# Side-chain recognition between an antibody Fv and a Hyphomicrobium Omp19-domain protein

The target was the alkaline proteinase inhibitor/outer membrane lipoprotein Omp19 domain-containing protein from Hyphomicrobium.

Target sequence: MTTSTITVRHIRPLVFAIVASSLFGATALHAEEPPFVGTWSLDPAQCTVGQENREAPLILAKDRYDQHESHCVFKSVQQVESDWNIAATCTTEGDELDYAFSLTVSGDTLTFTDSGGARDFLRCK

Starting Fv, with heavy (HC) and light (LC) chains each numbered sequentially: VH: QVQLVQSGAEVKKPGASVKVSCKASGYTYTGQAIHWVRQAPGQGLEWMGYIARKSGYTKYNEKFKGKATMTSDTSASTAYMELSSLRSDDTAVYYCARKASVVLFWFFYWGQGTTVTVSS VL: DIVMTQSPSTLSASVGDRVTITCKASQSVYYFLAWYQQKPGKAPKLLISDASTLQSGVPSRFSGSGSGTEFTLTISSLQPDDFATYFCQQYGSDPETFGQGTKLEIK

The two are predicted to dock like this:
């Protein structure tokens, strides 16, 4: 205790706490997925192409992406305005590497930007 | 900035072998593979395959399996391609190349080329 | 393998001319096509990616268009520095393949 005046307020306990099901449900429900989560392709006809093919769509989750032989696990994801700056460890073409890039979503368009340039992808339905 | 510097021109007789080197420098990401592309005189470009520089994993165009052997020396940041049992139609310029990034598939960084001439 | 066929094989033109070079794929590569410029004794230089995206530092007189199986590279007003050989490359399917080249010569 502290005193009731003690920073005890933590307790809120949360508060709003802080209600087991509601709070926890709320945090689960209101943890919005980043707008880049989804399946994206350079051409809509490629949205159903299997991952064994180079033409396969880019599959983005909150913490990784996968496309054909390229597999990345995100180490950090930082939002700056509408840009999502990502540092990842990737396996591609048989080797592991560190890789940094930015994602920007505008409607159904994802812009993927790295040191080599930028490329637009279209959202798959 | 990425630079790919290749070994000098080679003149060989039929039946010999040749080993071309490609030294990489100035890049931030060490996992990008080195690709090999050939250009016969007056001809277009042909993709030959790639080598992953750290693991040594290789992928060959079927046309060049048995002709080309790709290796790497990570400590020297150098990839190699050896051509065996040389014939006159192996005369070409051989380029090493690297893609711009993980999701960009075109070749942005090229070596200066190594001319291999096979003549009796 | 996808065969990339360029036309014409050789093109003679004068400074100031509009030049069009065509690349045809044996099957659809969507828009996964790049154009390269190559001068004698030099490595290829990337001009256009994804059929129509101009690379940084490439003059705006270069443009690309097309999708699927037919693609064009256009030089709107030919300059002396543009006399070179041009190649297309598809990366829509493995293995990546190149056109046989178009040599652009001074008329």
């Amino acid at each position: 205790m502290t005193t009731s005046t003690i920073t005890v307020r933590h307790i809120r306990p949360l508060v709003f706490a802080i209600v087991a099901s509601s709070l926890f449900g709320a945090t689960a429900l209101h943890a919005e997925e980043p707008p880049f989560v989804g399946t994206w392709s350079l051409d809509p006809a490629q949205c159903t192409v299997g991952q064994e093919n180079r033409e396969a769509p880019l599959i983005l989750a909150k913490d990784r992406y996968d496309q054909h032989e390229s597999h990345c696990v995100f180490k950090s994801v930082q939002q700056v305005e509408s840009d999502w700056n990502i540092a990842a460890t990737c396996t591609t073409e048989g080797d592991e590497l560190d890789y940094a890039f930015s994602l920007t979503v505008s409607g159904d368009t994802l812009t993927f930007t790295d040191s080599g340039g930028a490329r637009d992808f279209l959202r798959c339905k | 900035q990425v630079q790919l510097v290749q070994s000098g021109a080679e003149v060989k007789k039929p039946g010999a072998s040749v080993k071309v080197s490609c030294k990489a420098s100035g890049y931030t990401y060490t996992g990008q593979a080195i690709h090999w592309v050939r250009q016969a005189p007056g001809q277009g470009l042909e993709w030959m395959g790639y080598i992953a520089r750290k693991s040594g994993y290789t992928k060959y165009n079927e046309k060049f399996k048995g002709k080309a052997t790709m290796t790497s020396d990570t400590s020297a940041s150098t990839a190699y391609m050896e051509l065996s049992s040389l014939r006159s139609d192996d005369t070409a310029v051989y380029y090493c190349a690297r893609k711009a990034s993980v999701v960009l598939f075109w070749f942005f960084y090229w070596g200066q080329g190594t001319t291999v001439t096979v003549s009796s | 393998d996808i065969v990339m066929t360029q036309s014409p094989s050789t093109l003679s033109a004068s400074v100031g001319d509009r030049v069009t070079i065509t690349c045809k794929a044996s099957q659809s590569v969507y828009y996964f096509l790049a154009w390269y410029q190559q001068k004698p004794g030099k490595a290829p230089k990337l001009l256009i990616s994804d059929a129509s995206t101009l690379q940084s530092g490439v003059p705006s007189r270069f443009s690309g268009s097309g999708s699927g199986t037919e693609f064009t590279l256009t030089i709107s007003s030919l300059q002396p520095d543009d006399f070179a050989t041009y190649f297309c490359q598809q990366y829509g399917s493995d293995p990546e393949t190149f056109g046989q080249g178009t040599k652009l010569e001074i008329k």

Every structure and binding effect described here was predicted by computation, not measured.

## 1. LC F32Y

The mutation added a hydroxyl to LC Phe32 in CDR-L1, whose contacts were unknown because the starting Fv could not be placed reliably on the target. With F32Y in place, the binder was predicted to bind about as well as before. Keeping the aromatic ring probably made this a mild change. The starting design remained the parent sequence.

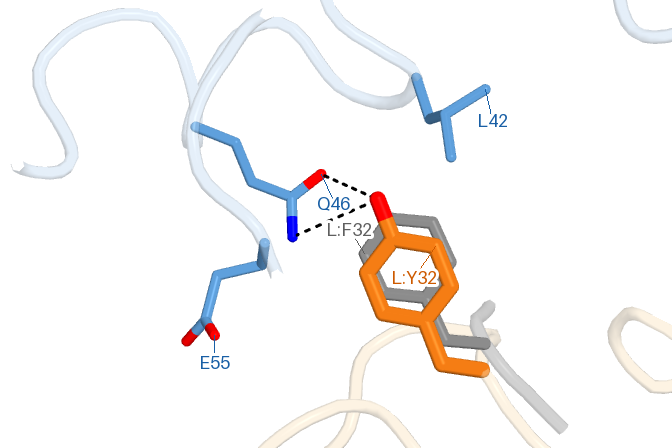
LC F32Y with target Leu42, Gln46 and Glu55, showing the old side chain in gray, the new one in orange and the target residues in blue. In every panel, a dashed line is a polar contact in that particular model; a bond that most other predictions lack is treated as absent in the text.

## 2. LC S93N

In CDR-L3, LC Ser93, which had no assignable partner, exchanged its hydroxyl for an amide. Relative to the parent sequence, S93N gave a roughly equivalent binder in the prediction. Both residues are small and polar, but no dependable structure was available to explain the result. Serine was kept.

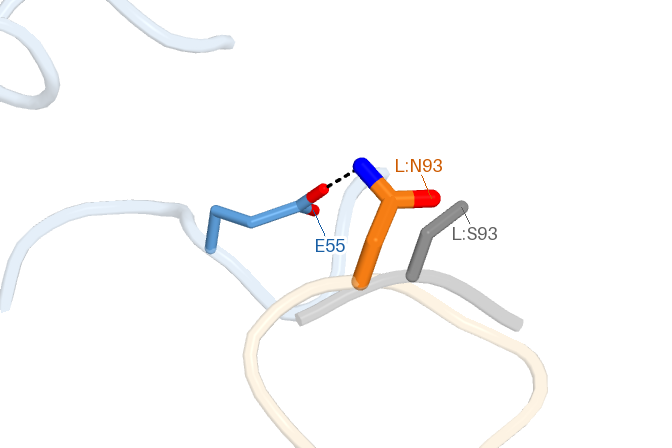
LC S93N with target Glu55.

## 3. HC S101R

A long, positively charged arginine replaced HC Ser101 in CDR-H3, whose surroundings on the target were likewise uncertain. The predicted effect on binding was a loss. Either bulk or charge could have been responsible, and without a settled binding geometry they could not be told apart. The mutation was dropped.

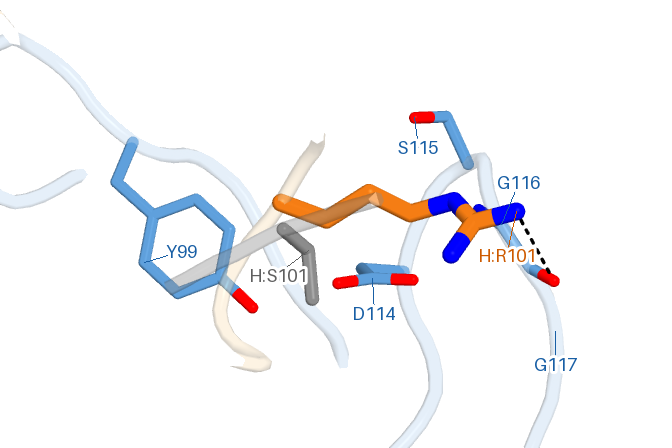
HC S101R with target Tyr99, Asp114, Ser115, Gly116 and Gly117.

## 4. LC Y31D

LC Tyr31 in CDR-L1, with no established contacts, became a short, acidic aspartate. What followed for computed binding was essentially no net effect. The aspartate only grazed target Leu42, a nonpolar side chain with little to offer a carboxylate. The parent sequence stood.

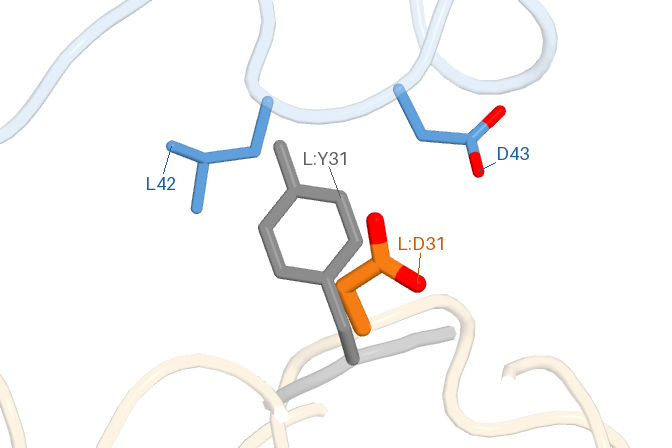
LC Y31D with target Leu42 and Asp43.

## 5. HC L104V

This step shortened HC Leu104 in CDR-H3, whose position against the target was unresolved. With valine in place, the binder was expected to bind much as before. The variant also lacked a reliable pose, so contacts offered no explanation, although the exchange did preserve hydrophobic character. Leucine stayed.

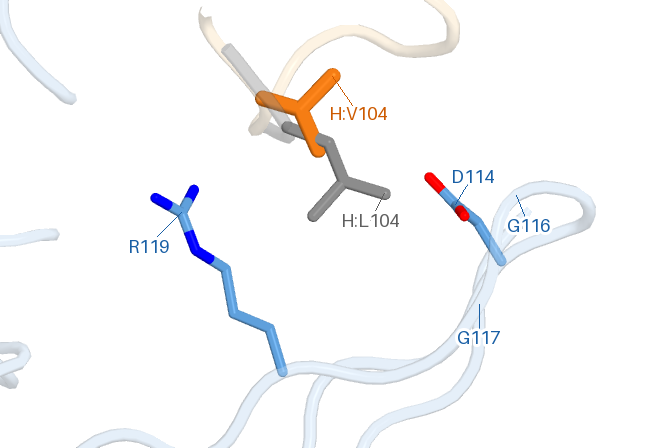
HC L104V with target Asp114, Gly116, Gly117 and Arg119.

## 6. HC Y29F

The mutation removed the hydroxyl from HC Tyr29 in CDR-H1, another residue with undetermined partners. Compared with the parent sequence, Y29F made a binder of similar predicted strength. The phenylalanine formed no persistent contact with the target and so presumably added little. It was not carried forward.

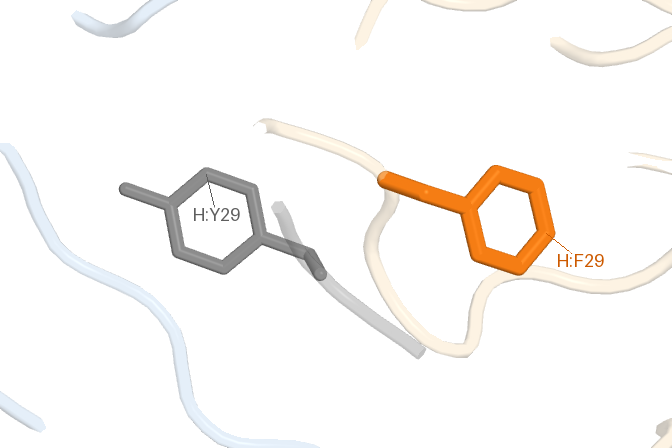
HC Y29F, with the old binder superimposed on the new pose and no target residue near enough to be drawn.

## 7. HC Q32L

HC Gln32 in CDR-H1, whose contacts could not be assigned, gave way to a nonpolar leucine of similar size. The predicted result for binding was a gain. The complex now had a credible pose, in which HC Leu32 rested against Leu97 on a target strand. Two leucines can bury surface without the cost of stripping water from an amide, which probably favored the pairing. This variant became the parent sequence.

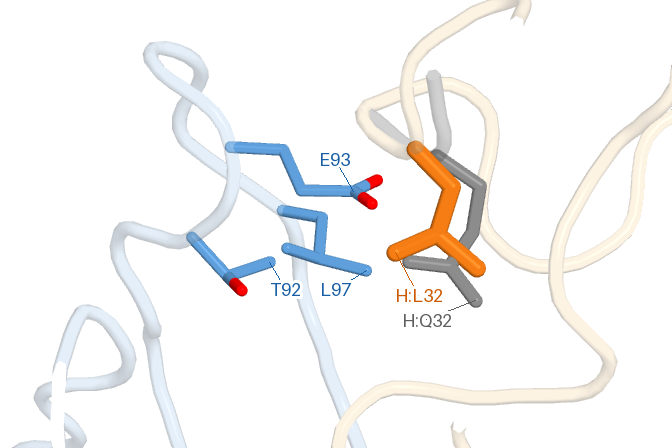
HC Q32L with target Thr92, Glu93 and Leu97.

## 8. LC G92A

A methyl group was added at LC Gly92 in CDR-L3, whose backbone had been hydrogen-bonded to the backbone of target Glu55. The consequence for modelled binding was little or no change.

Alanine lacked that bond and merely brushed target Arg54 and Glu55. LC Phe32 lost its packing against target Gln46, and HC Lys59 its salt bridge to target Glu69, but LC Asp94 also escaped a like-charge approach to that glutamate. The relief may have offset the losses. Glycine was retained.

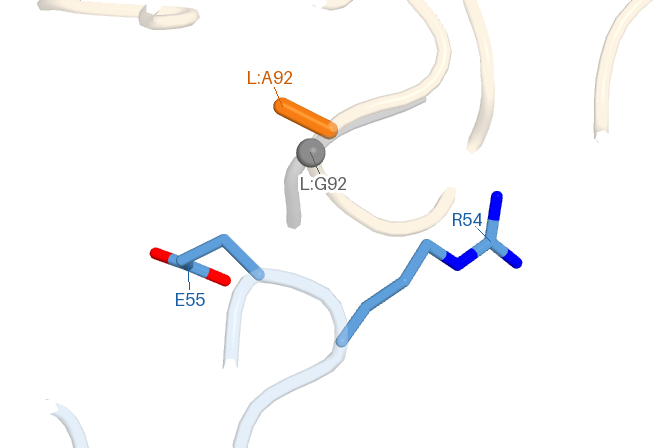
LC G92A with target Arg54 and Glu55.

## 9. LC Y31L

Leucine replaced LC Tyr31, which in the current parent sequence lay against target Asp43. With Y31L in place, the binder was predicted to bind better.

Leucine packed against both Leu42 and Asp43 in this target loop. Elsewhere, HC Ser101 gained contact with target Tyr99, LC Asp94 no longer sat near target Glu69, and the backbone bond from LC Gly92 to target Glu55 was lost. Aspartate at LC position 31 had made no difference in step 4, albeit in an earlier background, so the benefit more likely came from a hydrophobic match with target Leu42 than from removing the ring. Y31L joined HC Q32L in the parent sequence.

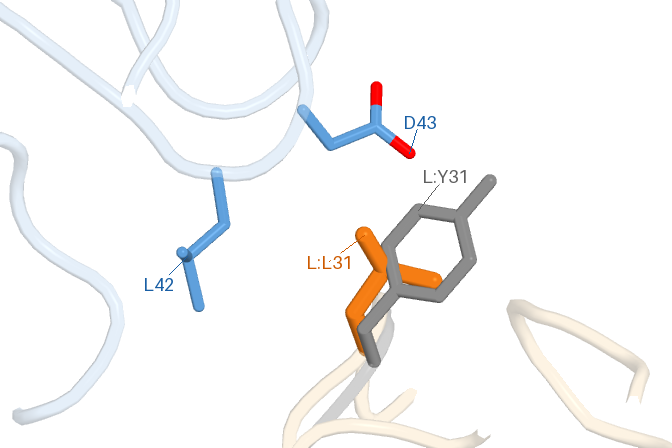
LC Y31L with target Leu42 and Asp43.

## 10. HC S101R

Arginine was tried again at HC Ser101, which now touched target Tyr99 and hydrogen-bonded to target Asp114. Relative to the parent sequence, S101R made a far poorer binder in the prediction.

Locally the arginine looked well accommodated: it packed against target Tyr99 and Asp114, formed a salt bridge with the latter and hydrogen-bonded to target Ser115. HC Val102 also gained a backbone hydrogen bond to target Ser70. However, HC Tyr29 lost its hold on target Leu97 and Ser115, and HC Leu104 left target Gly116. The large side chain apparently made its contacts at its neighbors' expense, a reading consistent with step 3. Serine was kept.

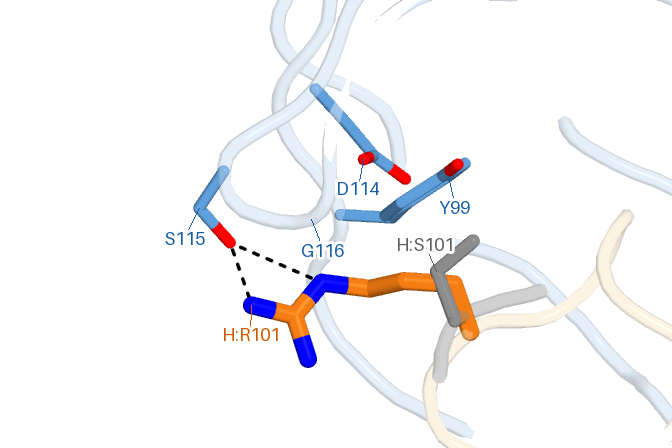
HC S101R with target Tyr99, Asp114, Ser115 and Gly116.

## 11. LC G92W

LC Gly92, by now in only glancing contact with target Arg54 and Glu55, became tryptophan. The computed effect on binding was a large loss.

The indole lay against target Glu55, and HC Ser101 lost its packing with target Tyr99. These changes hardly explained so large an effect. Since alanine had been tolerated, size was a likelier cause than a strict need for glycine: the indole may have crowded the approach of CDR-L3 to the target loop. The mutation was discarded.

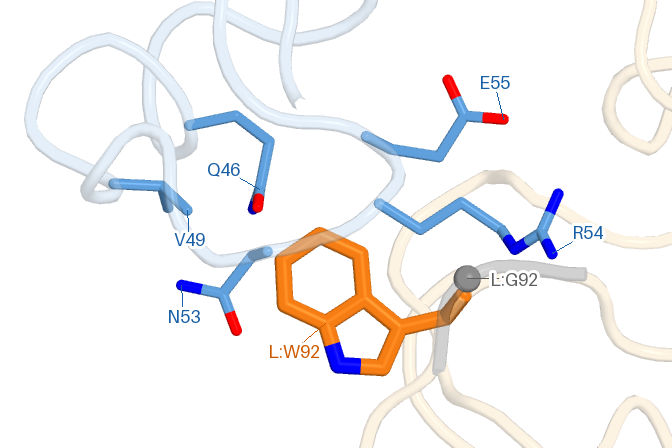
LC G92W with target Gln46, Val49, Asn53, Arg54 and Glu55.

## 12. LC F32Y

This step revisited LC Phe32, whose ring now sat against target Leu42, Gln46 and Glu55. What followed from F32Y was no appreciable change in predicted binding. Tyrosine preserved those contacts and added a hydrogen bond to Gln46, on a target helix, while HC Ser101 lost its packing with target Tyr99. The new bond may only have repaid the cost of desolvating the hydroxyl. The parent sequence was unchanged.

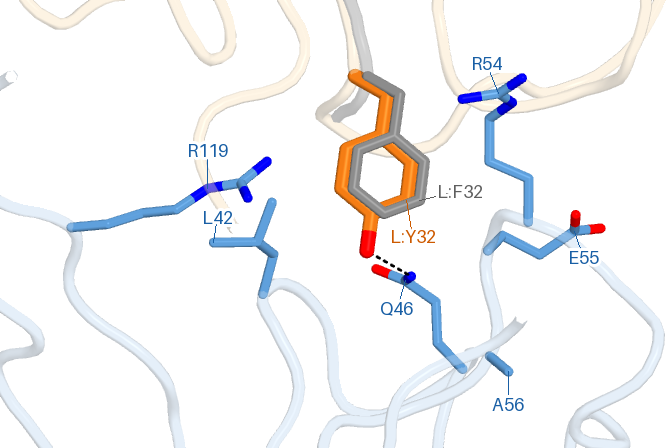
LC F32Y with target Leu42, Gln46, Arg54, Glu55, Ala56 and Arg119.

## 13. HC W106G

The mutation removed the side chain of HC Trp106 in CDR-H3, which had packed against Arg119 on a target strand. With glycine in place, the binder was expected to bind worse.

Glycine made no lasting target contact, and the packing between HC Ser101 and target Tyr99 again disappeared. An indole offers arginine a broad, electron-rich surface, and losing it was the likely penalty, perhaps compounded by a more flexible loop. Tryptophan stayed.

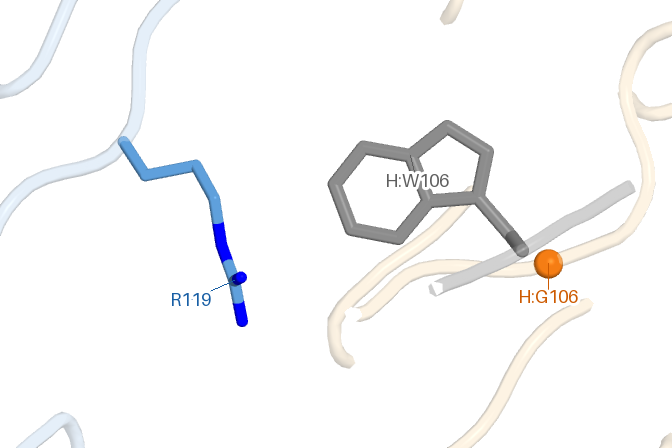
HC W106G with target Arg119.

## 14. HC Y29I

Isoleucine replaced HC Tyr29, which had lain across target Leu97 and Tyr99 and hydrogen-bonded to target Ser115. Against the parent sequence, Y29I gave a binder of about equal modelled strength.

Isoleucine kept only the contact with target Tyr99, and HC Val102 lost its packing against target Leu97. The contacts did not show why these losses cost so little, although nonpolar contact with target Tyr99 may have sufficed. As in step 6, the hydroxyl seemed dispensable. The mutation was not adopted.

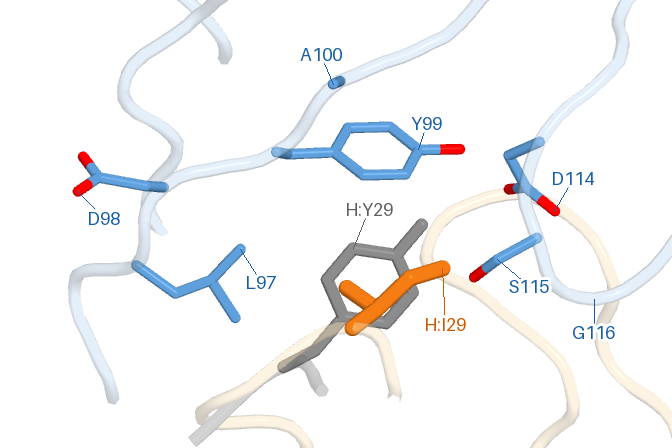
HC Y29I with target Leu97, Asp98, Tyr99, Ala100, Asp114, Ser115 and Gly116.

## 15. HC F105P

Proline replaced HC Phe105 in CDR-H3, which had only skimmed target Arg54, Gln67 and Arg119. The predicted effect on binding was a large gain.

Proline packed against target Arg119, and HC Val103 exchanged target Tyr65 for target Phe121. HC Ser101 and Val102 gave up packing with target Tyr99 and Thr92, respectively. Proline restricts backbone rotation, so it may have held the loop in a shape suited to the target strand bearing Arg119 and Phe121. Removing a bulky, poorly engaged ring could also have helped, and this step did not separate the two effects. F105P entered the parent sequence.

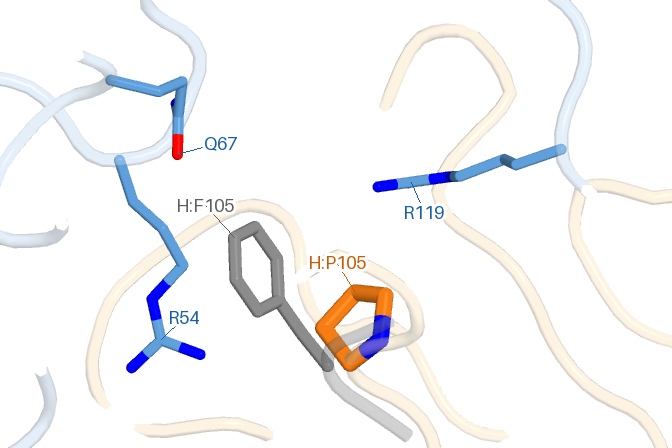
HC F105P with target Arg54, Gln67 and Arg119.

## 16. LC Y30A

LC Tyr30 in CDR-L1, which had spread over target Asp43, Ala45, Gln46 and Glu55, was cut back to alanine. Computed binding showed essentially no net effect. Alanine touched only target Gln46, while LC Asp94 gained packing against target Arg54. Either that compensated, or the ring's extensive contact with a mostly polar patch had been worth little. Tyrosine was retained.

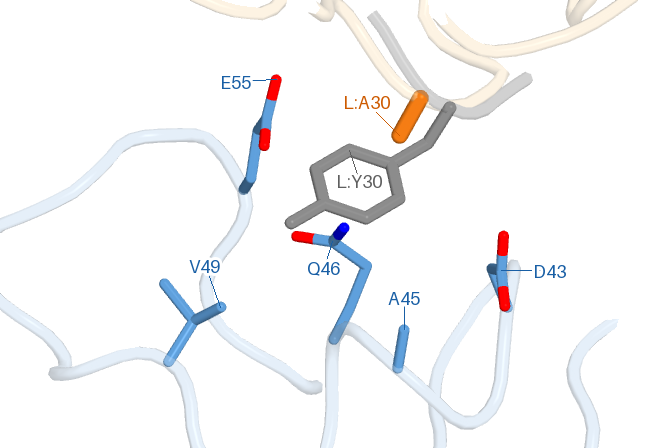
LC Y30A with target Asp43, Ala45, Gln46, Val49 and Glu55.

## 17. LC F32Y

With HC Pro105 now present, tyrosine again replaced LC Phe32, still seated against target Leu42, Gln46 and Glu55. The variant was predicted to bind about as well as the parent sequence. The packing persisted and the hydrogen bond to target Gln46 reappeared. Together with steps 1 and 12, this suggested that the site accepted the hydroxyl without profiting from it. Phenylalanine was kept.

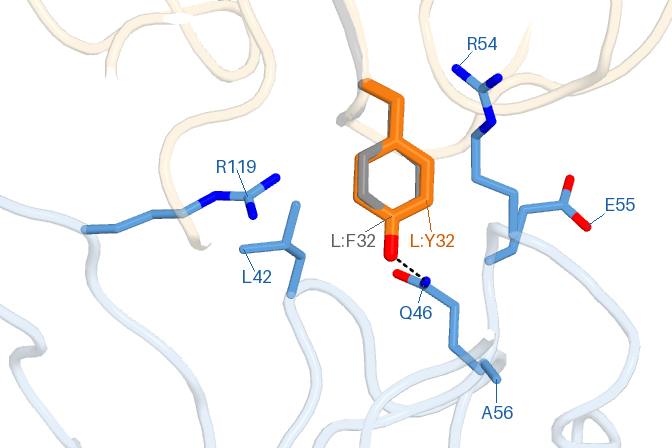
LC F32Y with target Leu42, Gln46, Arg54, Glu55, Ala56 and Arg119.

## The resulting design and the target's preferences

The best design was that of step 15, combining HC Q32L, HC F105P and LC Y31L. It was predicted to bind far better than the start, and its interface was modelled with confidence.

Final sequence: VH: QVQLVQSGAEVKKPGASVKVSCKASGYTYTGLAIHWVRQAPGQGLEWMGYIARKSGYTKYNEKFKGKATMTSDTSASTAYMELSSLRSDDTAVYYCARKASVVLPWFFYWGQGTTVTVSS VL: DIVMTQSPSTLSASVGDRVTITCKASQSVYLFLAWYQQKPGKAPKLLISDASTLQSGVPSRFSGSGSGTEFTLTISSLQPDDFATYFCQQYGSDPETFGQGTKLEIK

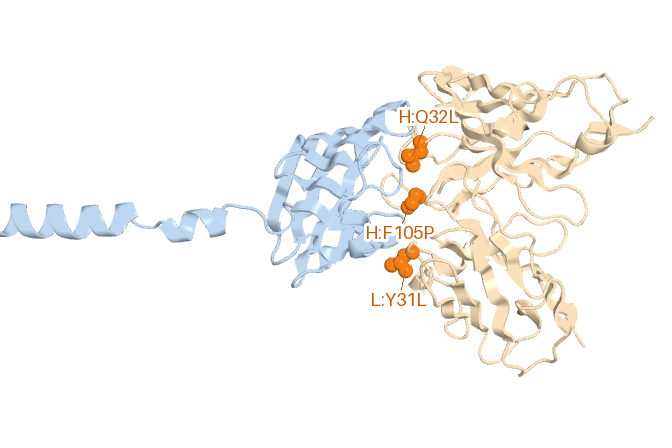
The whole final complex, with the target in pale blue, the binder in pale orange and the side chains that differ from the start as orange spheres.

The predictions favored compact hydrophobic side chains opposite the target's leucines: HC Leu32 against target Leu97, and LC Leu31 against target Leu42. At target Arg119 they favored a rigid proline at HC position 105 beside a broad aromatic residue, HC Trp106. The adjoining nonpolar stretch of CDR-H3 extended this surface, with HC Val102 on target Leu97 and Tyr99, HC Val103 on target Phe112 and Phe121, and HC Leu104 on target Gly116, Gly117 and Arg119.

Polar contacts completed the modelled interface, although no mutation tested the following ones. HC His35 and the backbone of HC Ala33 hydrogen-bonded to target Glu93, while HC Arg53, Lys54 and Ser55 held target Asp95 largely through their backbones. Acidic side chains met the target's arginines, with LC Asp50 bridging to Arg119, and LC Asp94 and Glu96 to Arg54. HC Lys59 and Lys99 also lay near target Arg54, a possible source of repulsion.

The predictions were largely indifferent to the substitutions tried at HC Tyr29, LC Tyr30 and LC Phe32, even when contacts came or went. They disfavored stripping away HC Trp106, placing arginine at HC position 101 despite its salt bridge, and placing tryptophan at LC position 92. At those last two sites they favored staying small, with serine facing target Asp114 and glycine or alanine beside target Arg54 and Glu55.